A phenylalanine on one of the target's helices stands in the middle of this binding site. Around it lie a lysine and a glutamine, a neighbouring stretch rich in proline, and a more distant segment bearing arginines. The target is a bacterial SnoaL-like domain-containing protein, possibly just one domain of it, and the binder is a nanobody.

Target sequence: MREKNLEYMLDWIAVQELVAEYGQAIDHGKDTGDWTRWERVFAPEVTSDYSRFMGVPPSTAPRAVLAQFGNKALECFTRVQHSTANTVRTEFTNPTHATVHAYAEVSHFFTMDGFPQEWTLVGRYTHEVVKTAAEGWRIQKVTLDPIHHRGNLLGLEFARGKRLGTP

Starting nanobody: QVQLQESGGGLVQAGGSLRLSCAASGTTSGIIFTGWYRQAPGKERELVAGIADDGKTYYADSVKSRFTISRDNAKNTVYLQMNSLKPEDTAVYYCAALVFGGFFRQYWGQGTQVTVSS

Structure prediction before any mutation:
Amino acid sequence: MREKNLEYMLDWIAVQELVAEYGQAIDHGKDTGDWTRWERVFAPEVTSDYSRFMGVPPSTAPRAVLAQFGNKALECFTRVQHSTANTVRTEFTNPTHATVHAYAEVSHFFTMDGFPQEWTLVGRYTHEVVKTAAEGWRIQKVTLDPIHHRGNLLGLEFARGKRLGTP
Amino acid sequence: QVQLQESGGGLVQAGGSLRLSCAASGTTSGIIFTGWYRQAPGKERELVAGIADDGKTYYADSVKSRFTISRDNAKNTVYLQMNSLKPEDTAVYYCAALVFGGFFRQYWGQGTQVTVSS
Repeated sequence: MREKNLEYMLDWIAVQELVAEYGQAIDHGKDTGDWTRWERVFAPEVTSDYSRFMGVPPSTAPRAVLAQFGNKALECFTRVQHSTANTVRTEFTNPTHATVHAYAEVSHFFTMDGFPQEWTLVGRYTHEVVKTAAEGWRIQKVTLDPIHHRGNLLGLEFARGKRLGTP
Repeated sequence: QVQLQESGGGLVQAGGSLRLSCAASGTTSGIIFTGWYRQAPGKERELVAGIADDGKTYYADSVKSRFTISRDNAKNTVYLQMNSLKPEDTAVYYCAALVFGGFFRQYWGQGTQVTVSS
């Protein structure tokens, strides 16, 4: 469809870096409390489609709200790691829009009574990405399709909002 | 559970004003963002304006300077003041609250029709 010239190659590289940054930036946010890297991965308004993951309809909100939402979802874990597989397929629909398909395994670590626990989500992301005039390529829509869960599924319930011993 | 009740819609002449209200009830302490969204016939639902729990406000470019969002915490009510209305603003307006605490959910009101005649 689109001619594979220098501009195409630069856009392709930028999109691959954006997808890698998505996972690294959220892990960084969990490690440090600084979510600004993850927030900047997104367009100013972003749609989250977690319908297959959370059983809720897609939602659209300012990117800063999504970062706050992510922070709360991960608060029960000691650490997380988003492992985005090299199986990343990028399809440009025009010079400023692309769809990205990426496999991911996301490890979530927590403790119970001093013993280490893990929940790992095996899933597929679909990102709709747009080239913005002000900031370059950004994720406008995130879709997560969970394939499998490994480990202690109490971690999944924490991500869904469950809290133990709630004051 | 959060229940949202919109009010304030109606028919208005171009250039006029309306004020929409979104009253929240139930377990409202988990609301992190309340937004007004609109859906015109044949179009996708779009975020128009919103307010986060820290008070920060957000506006779509198409309504910036004409619409103002505000919140009354004592009444658990979010308001959208819509001034200088245009026929293009005609849509069903929905209030939605993004909630963390029981389940990650966005709760929706039933919608209120706003019709701007030329």

All structures here, and every rise or fall in binding, come from computation, with no measurement to confirm them. Residues are numbered sequentially along each chain, not by an antibody scheme.

At the start, the nanobody's Ile32, Leu98 and Phe104 gather around that phenylalanine, the target's Phe69. Its Phe33, Leu47 and Tyr58 surround the target's Pro62, while Phe100 and Phe103 reach toward the target's Gly161 and Arg160, respectively. Each variant carries one substitution and is compared with the parent, the best design up to that point.

What does a hydroxyl do at position 52, in CDR2? A52S is expected to help greatly. The alanine only grazes the target's Val65, and the serine only grazes its Gln68, but next door the nanobody's Asp53 gains a hydrogen bond to Gln68. The benefit may therefore be indirect, with serine settling the loop so that its neighbour can engage. This variant becomes the parent.

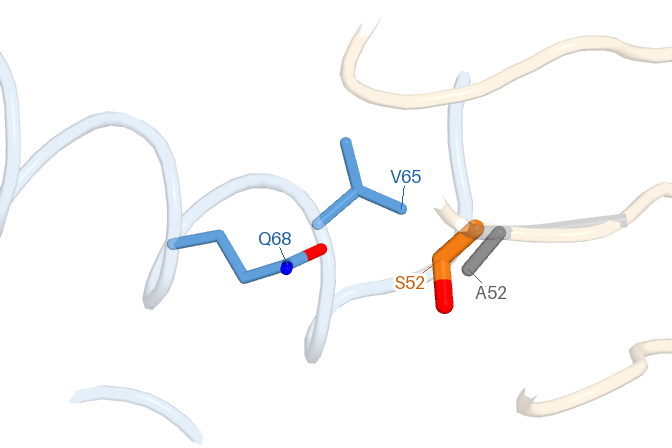
A52S is shown near the target's Val65 and Gln68, with the old side chain gray, the new one orange and target residues blue. Only one of the repeated predictions is pictured each time, with dashes for its possible hydrogen bonds; the description keeps to bonds found in a majority of the models.

Can the glycine at position 102, in CDR3, give way to lysine? With G102K, computed binding goes down sharply. The glycine's backbone hydrogen bonds to that of the target's Arg160, whereas lysine merely brushes Arg160 and Gly161. The nanobody's Asp53 trades its bond to Gln68 for a salt bridge with the target's Lys72, and its Phe103 leaves the target's Tyr50 and Phe53. The loop may need glycine's flexibility or small size, and the parent keeps it.

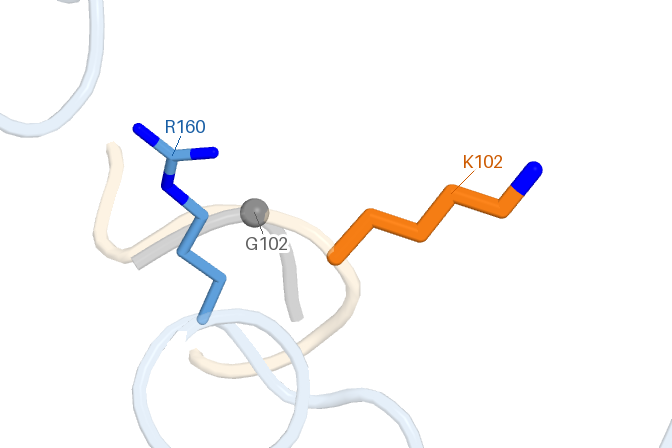
G102K is shown beside the target's Arg160.

Does it matter if the acid at position 54 of CDR2 grows longer? D54E leaves computed binding essentially level. Aspartate and glutamate both make only glancing contact with the target's Gln68, so the same charge stays at the edge of the interface. The parent is unchanged.

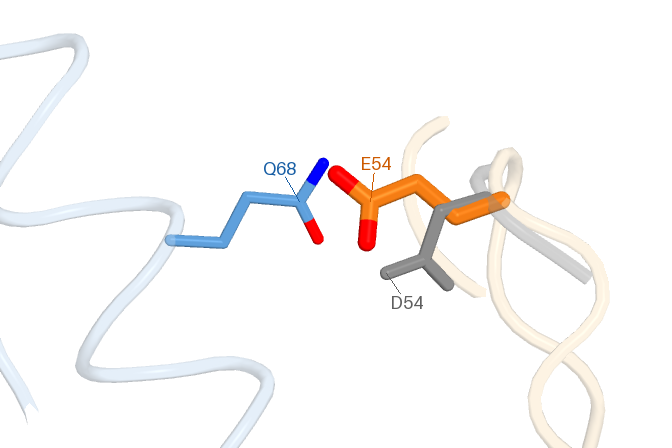
D54E is shown beside the target's Gln68.

How does leucine compare with phenylalanine at position 33, in CDR1? The F33L variant is expected to be a much weaker binder. Leucine still meets the target's Pro62 and Val65, although the nanobody's Leu47 loses touch with the target's Ala61. Reaching the same partners need not mean fitting them equally well: a flat ring probably covers proline better than a branched chain does. Phe33 stays.

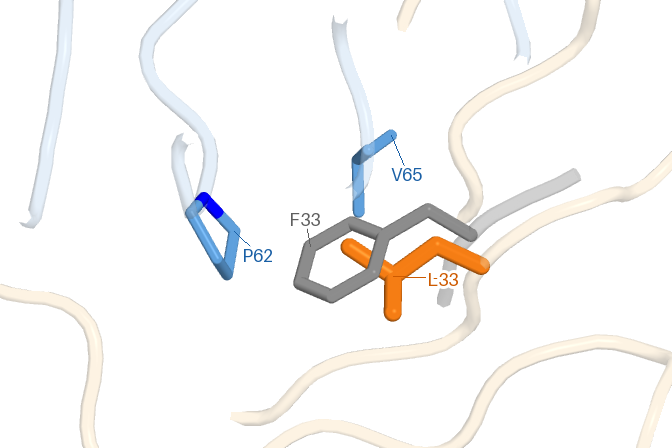
F33L is shown with the target's Pro62 and Val65.

What about tryptophan next door, at position 32? I32W is expected to hurt badly. Isoleucine rests against the target's Phe69 and Lys72, but with tryptophan the complex cannot be modelled reliably, so there are no new contacts to interpret. The double ring may simply be too bulky to lie against this helix. The parent retains isoleucine.

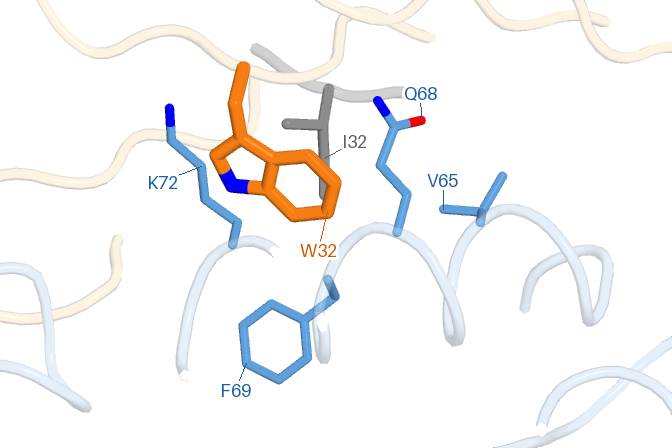
I32W is shown with the target's Val65, Gln68, Phe69 and Lys72.

What happens when Phe104 in CDR3 becomes an acid? With F104E, computed binding goes up. In the parent the ring lies against the target's Ser48, Ser59, Leu66 and Phe69, while the glutamate just skims Val56, and the nanobody's Phe103 also lets go of the target's Tyr50 and Phe53.

In exchange, the nanobody's Leu98 meets Phe69, its Ile32 meets Gln68, and its Gln106 hydrogen bonds to the backbone of the target's Pro57. Removing the ring plausibly lets the rest of the nanobody seat better. F104E joins A52S in the new parent.

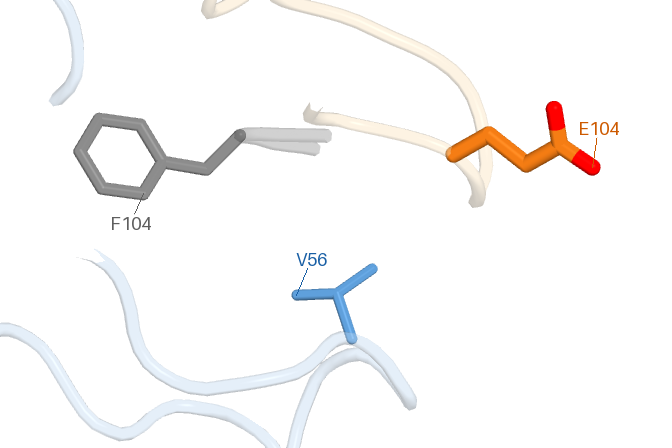
F104E is shown near the target's Val56, with the old binder laid onto the new pose.

Could isoleucine stand in for Phe33? F33I is expected to give a far weaker binder. The ring's contacts with the target's Pro62 and Val65 are well defined in the parent, whereas the variant settles into no trustworthy arrangement. As with leucine, being hydrophobic appears not to be enough, and the substitution is dropped.

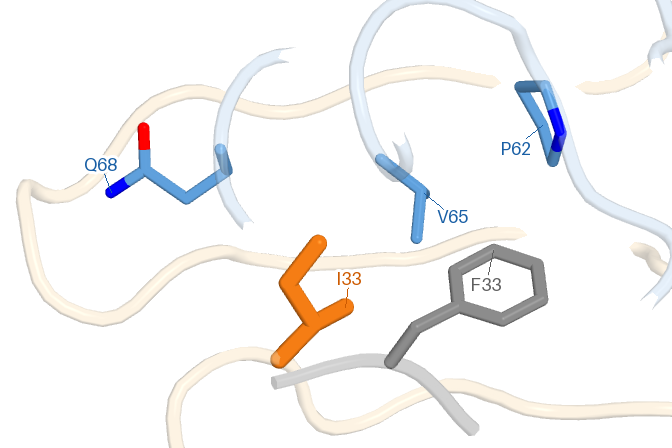
F33I is shown with the target's Pro62, Val65 and Gln68.

How does a negative charge fare at position 102? G102D is expected to hurt a great deal. In this parent the glycine scarcely reaches the target's Arg160, and aspartate restores the hydrogen bond between their backbones. The nanobody's Phe33 also gains the target's Ala61, but its Gln106 loses the bond to Pro57. Since both charges do poorly, the likelier trouble is adding a side chain where the loop needs glycine. Gly102 remains.

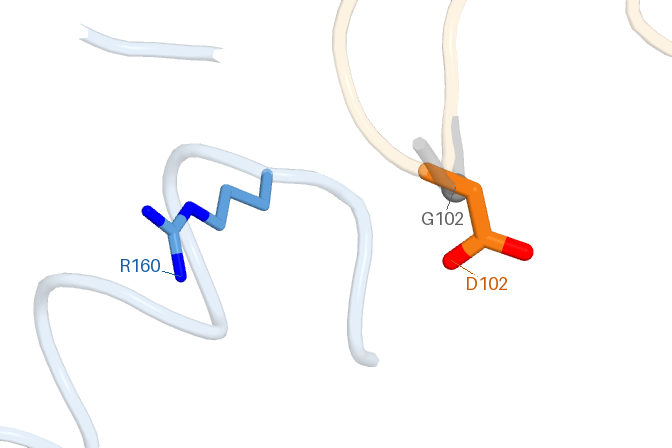
G102D is shown beside the target's Arg160.

What does tyrosine bring to position 32? Computed binding goes down with I32Y. The ring keeps the target's Phe69 and Lys72 and exchanges Gln68 for Val65. Elsewhere, the nanobody's Asp53 forms a salt bridge with Lys72, and its Arg105 meets Phe69 as its Leu98 moves off. An aromatic side chain seems to disturb the fit around Phe69 by more than the salt bridge repays, so the parent stands.

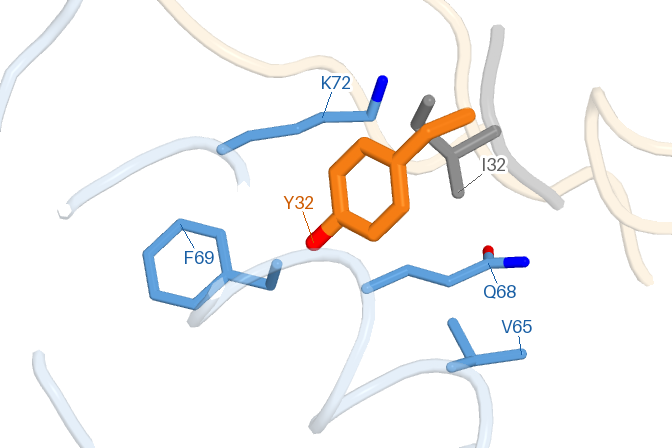
I32Y is shown with the target's Val65, Gln68, Phe69 and Lys72.

Does leucine at position 33 behave differently now that the parent carries Glu104? F33L again sends computed binding steeply down. This time no dependable model of the complex emerges to set against phenylalanine's hold on the target's Pro62 and Val65. The preference for the ring holds in both backgrounds, and Phe33 is kept.

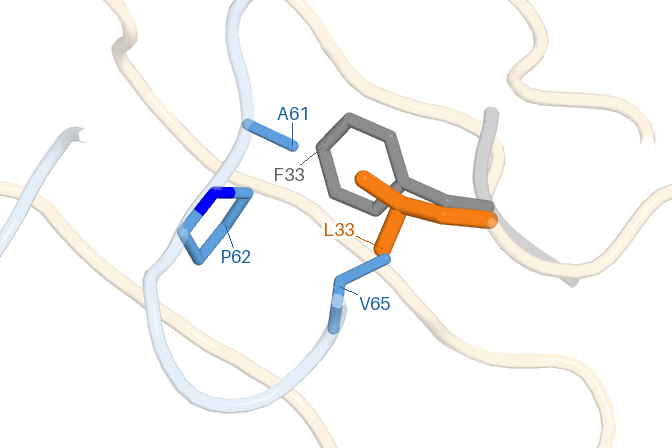
F33L is shown with the target's Ala61, Pro62 and Val65.

Suppose position 32 turns polar? The I32Q variant is expected to be a weaker binder. Where isoleucine spans the target's Gln68, Phe69 and Lys72, glutamine retains only Phe69, and new contacts from the nanobody's Phe103 to the target's Tyr50 and Phe69 do not compensate. An amide is probably a poor partner for an aromatic ring and the carbon stems of its neighbours. Isoleucine stays in place.

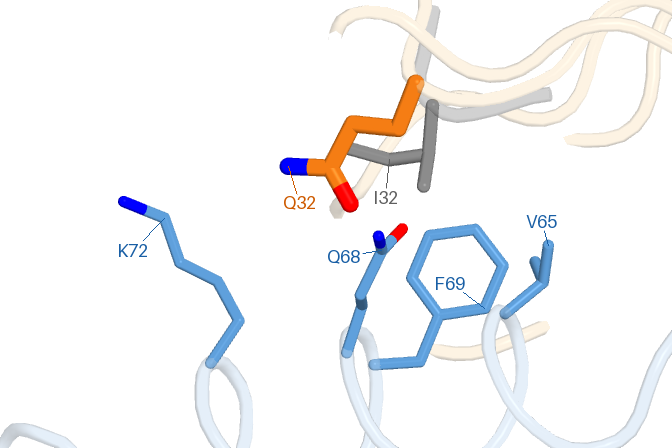
I32Q is shown with the target's Val65, Gln68, Phe69 and Lys72.

What if Asp53 in CDR2 becomes a tyrosine? D53Y is expected to hurt severely. The aspartate's hydrogen bond to the target's Gln68 disappears, and the ring makes only faint contact with Gln68 and Lys72. The nanobody's Ile32, Leu47 and Gln106 also lose their respective holds on Gln68, Ala61 and the Pro57 backbone. Such scattered losses suggest that the whole nanobody shifts, whether from the missing bond or the added bulk. The parent keeps Asp53.

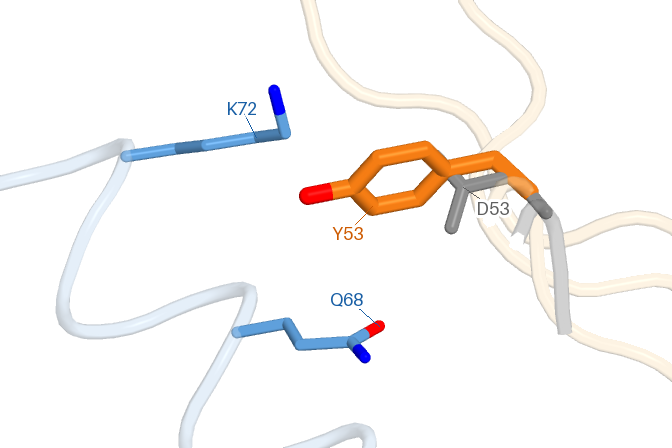
D53Y is shown with the target's Gln68 and Lys72.

Can glutamine take the place of Phe100 in CDR3? With F100Q, computed binding goes down a long way. The ring bridges the target's Phe69, Lys72 and Ala73 on one side and Gly161 on the other, while glutamine holds only Lys72. The nanobody's Ile32 loses Lys72, although its Phe103 picks up the target's Tyr50, Phe53 and Ala73. A broad nonpolar face seems necessary to fill this space, and Phe100 is retained.

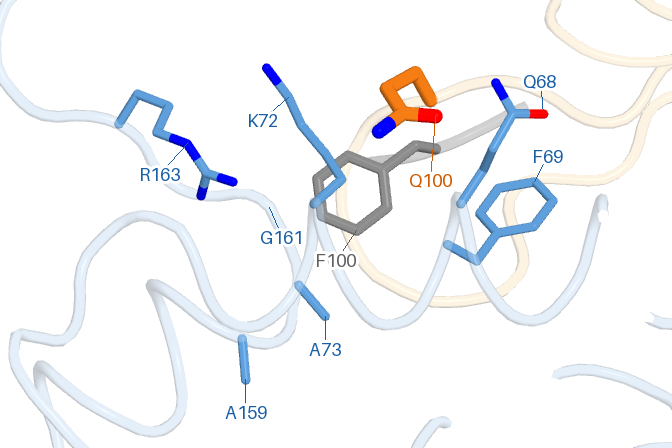
F100Q is shown with surrounding target residues, including Phe69, Lys72, Ala73 and Gly161.

Where does methionine fall at position 32? I32M is expected to make little difference. It keeps the target's Gln68 and Phe69 and gives up Lys72 at no evident cost. Set beside tryptophan, tyrosine and glutamine, it suggests that this position suits a nonpolar chain of moderate size. With nothing gained, the parent keeps isoleucine.

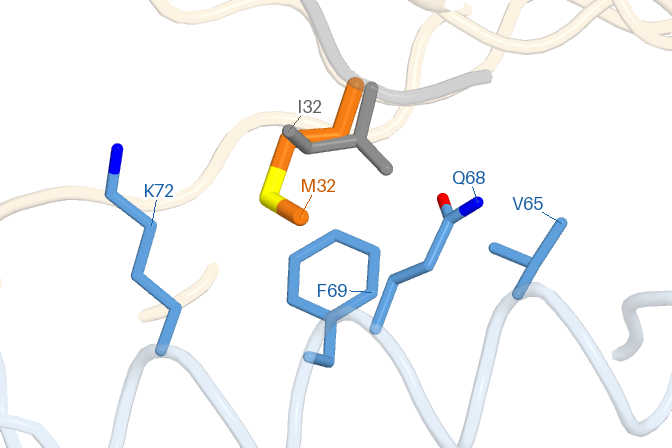
I32M is shown with the target's Val65, Gln68, Phe69 and Lys72.

And what of an acid in place of Phe103, in CDR3? The F103E variant is expected to be a stronger binder. The ring leans on the target's Arg160, whereas the glutamate lightly touches Val56 and forms no salt bridge. These contacts do not explain the gain, though a charged group may be more comfortable than a ring in a partly exposed spot. F103E is carried into the parent.

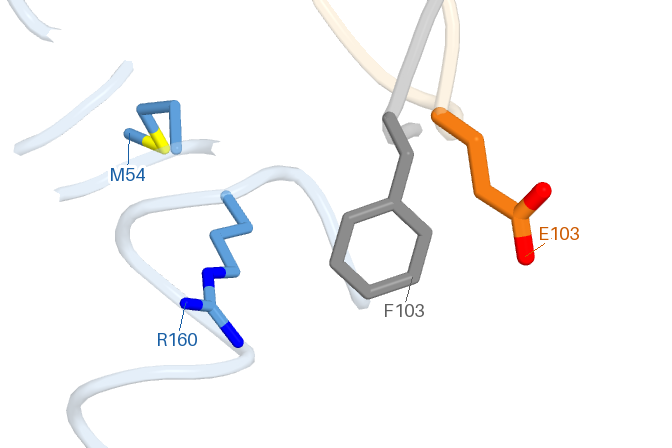
F103E is shown with the target's Met54 and Arg160.

How does a larger ring do at position 33? F33W is expected to hurt considerably. Tryptophan keeps the target's Pro62 and Val65 and adds Ala61, so lost contacts are not the explanation. Taken with leucine and isoleucine, the result suggests that this spot is particular about both shape and size. The substitution is not kept.

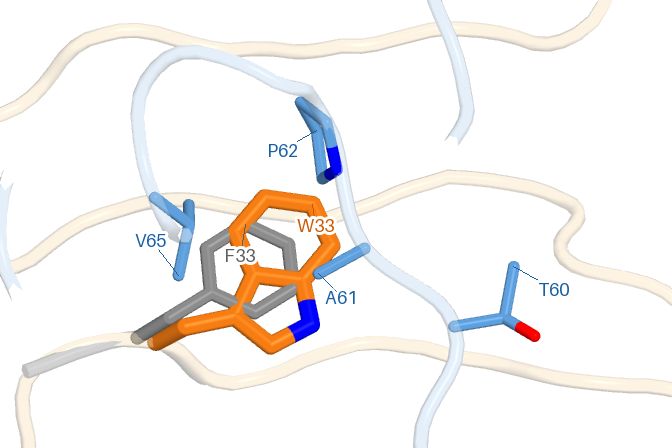
F33W is shown with the target's Thr60, Ala61, Pro62 and Val65.

The best design overall carries A52S, F103E and F104E. It is expected to be a much stronger binder than the starting nanobody, and its interface is modelled with confidence.

Final nanobody: QVQLQESGGGLVQAGGSLRLSCAASGTTSGIIFTGWYRQAPGKERELVAGISDDGKTYYADSVKSRFTISRDNAKNTVYLQMNSLKPEDTAVYYCAALVFGGEERQYWGQGTQVTVSS

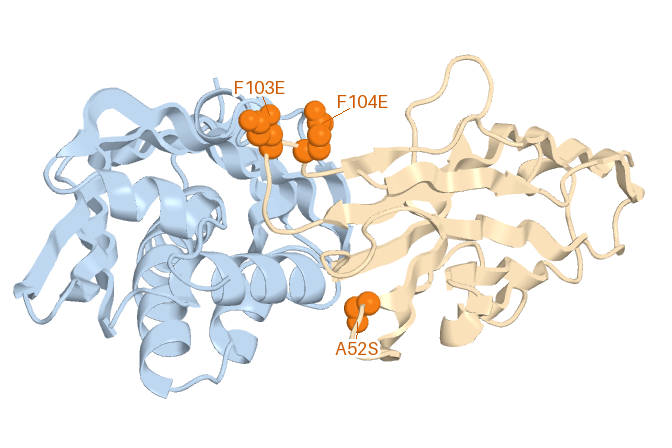
The whole final complex is shown with the target pale blue, the binder pale orange and the side chains that differ from the start as orange spheres.

So what does this target want from a binder? The predictions favor nonpolar cover for its Phe69, supplied by the nanobody's Ile32, Leu98 and Phe100. Position 32 suits isoleucine or methionine, and position 100 prefers phenylalanine to glutamine. Against the target's Pro62 and Val65, position 33 favors phenylalanine over every replacement tried.

Around this core, the nanobody's Leu47 and Tyr58 flank Pro62, and its Arg105 lies against the target's Val56. Hydrogen bonds run from its Tyr58 to the target's Glu45, from its Tyr37 to the backbone of Thr60, and from its Gln106 to the backbone of Pro57 and Pro58. None of these positions is varied here, nor is Leu98, so their roles rest on the modelled structure alone.

The predictions also favor Ser52, Asp53 and Gly102 in the nanobody, although the bond from Asp53 to the target's Gln68 is not among the final design's main contacts, and they prefer glutamate to phenylalanine at positions 103 and 104. They argue against aromatic or polar side chains at 32, smaller or larger hydrophobes at 33, tyrosine at 53 and either charge at 102. An added contact is no guarantee of better predicted binding, and the large nonpolar side chains worth keeping appear to be those that fit closely around the target's Phe69 and Pro62.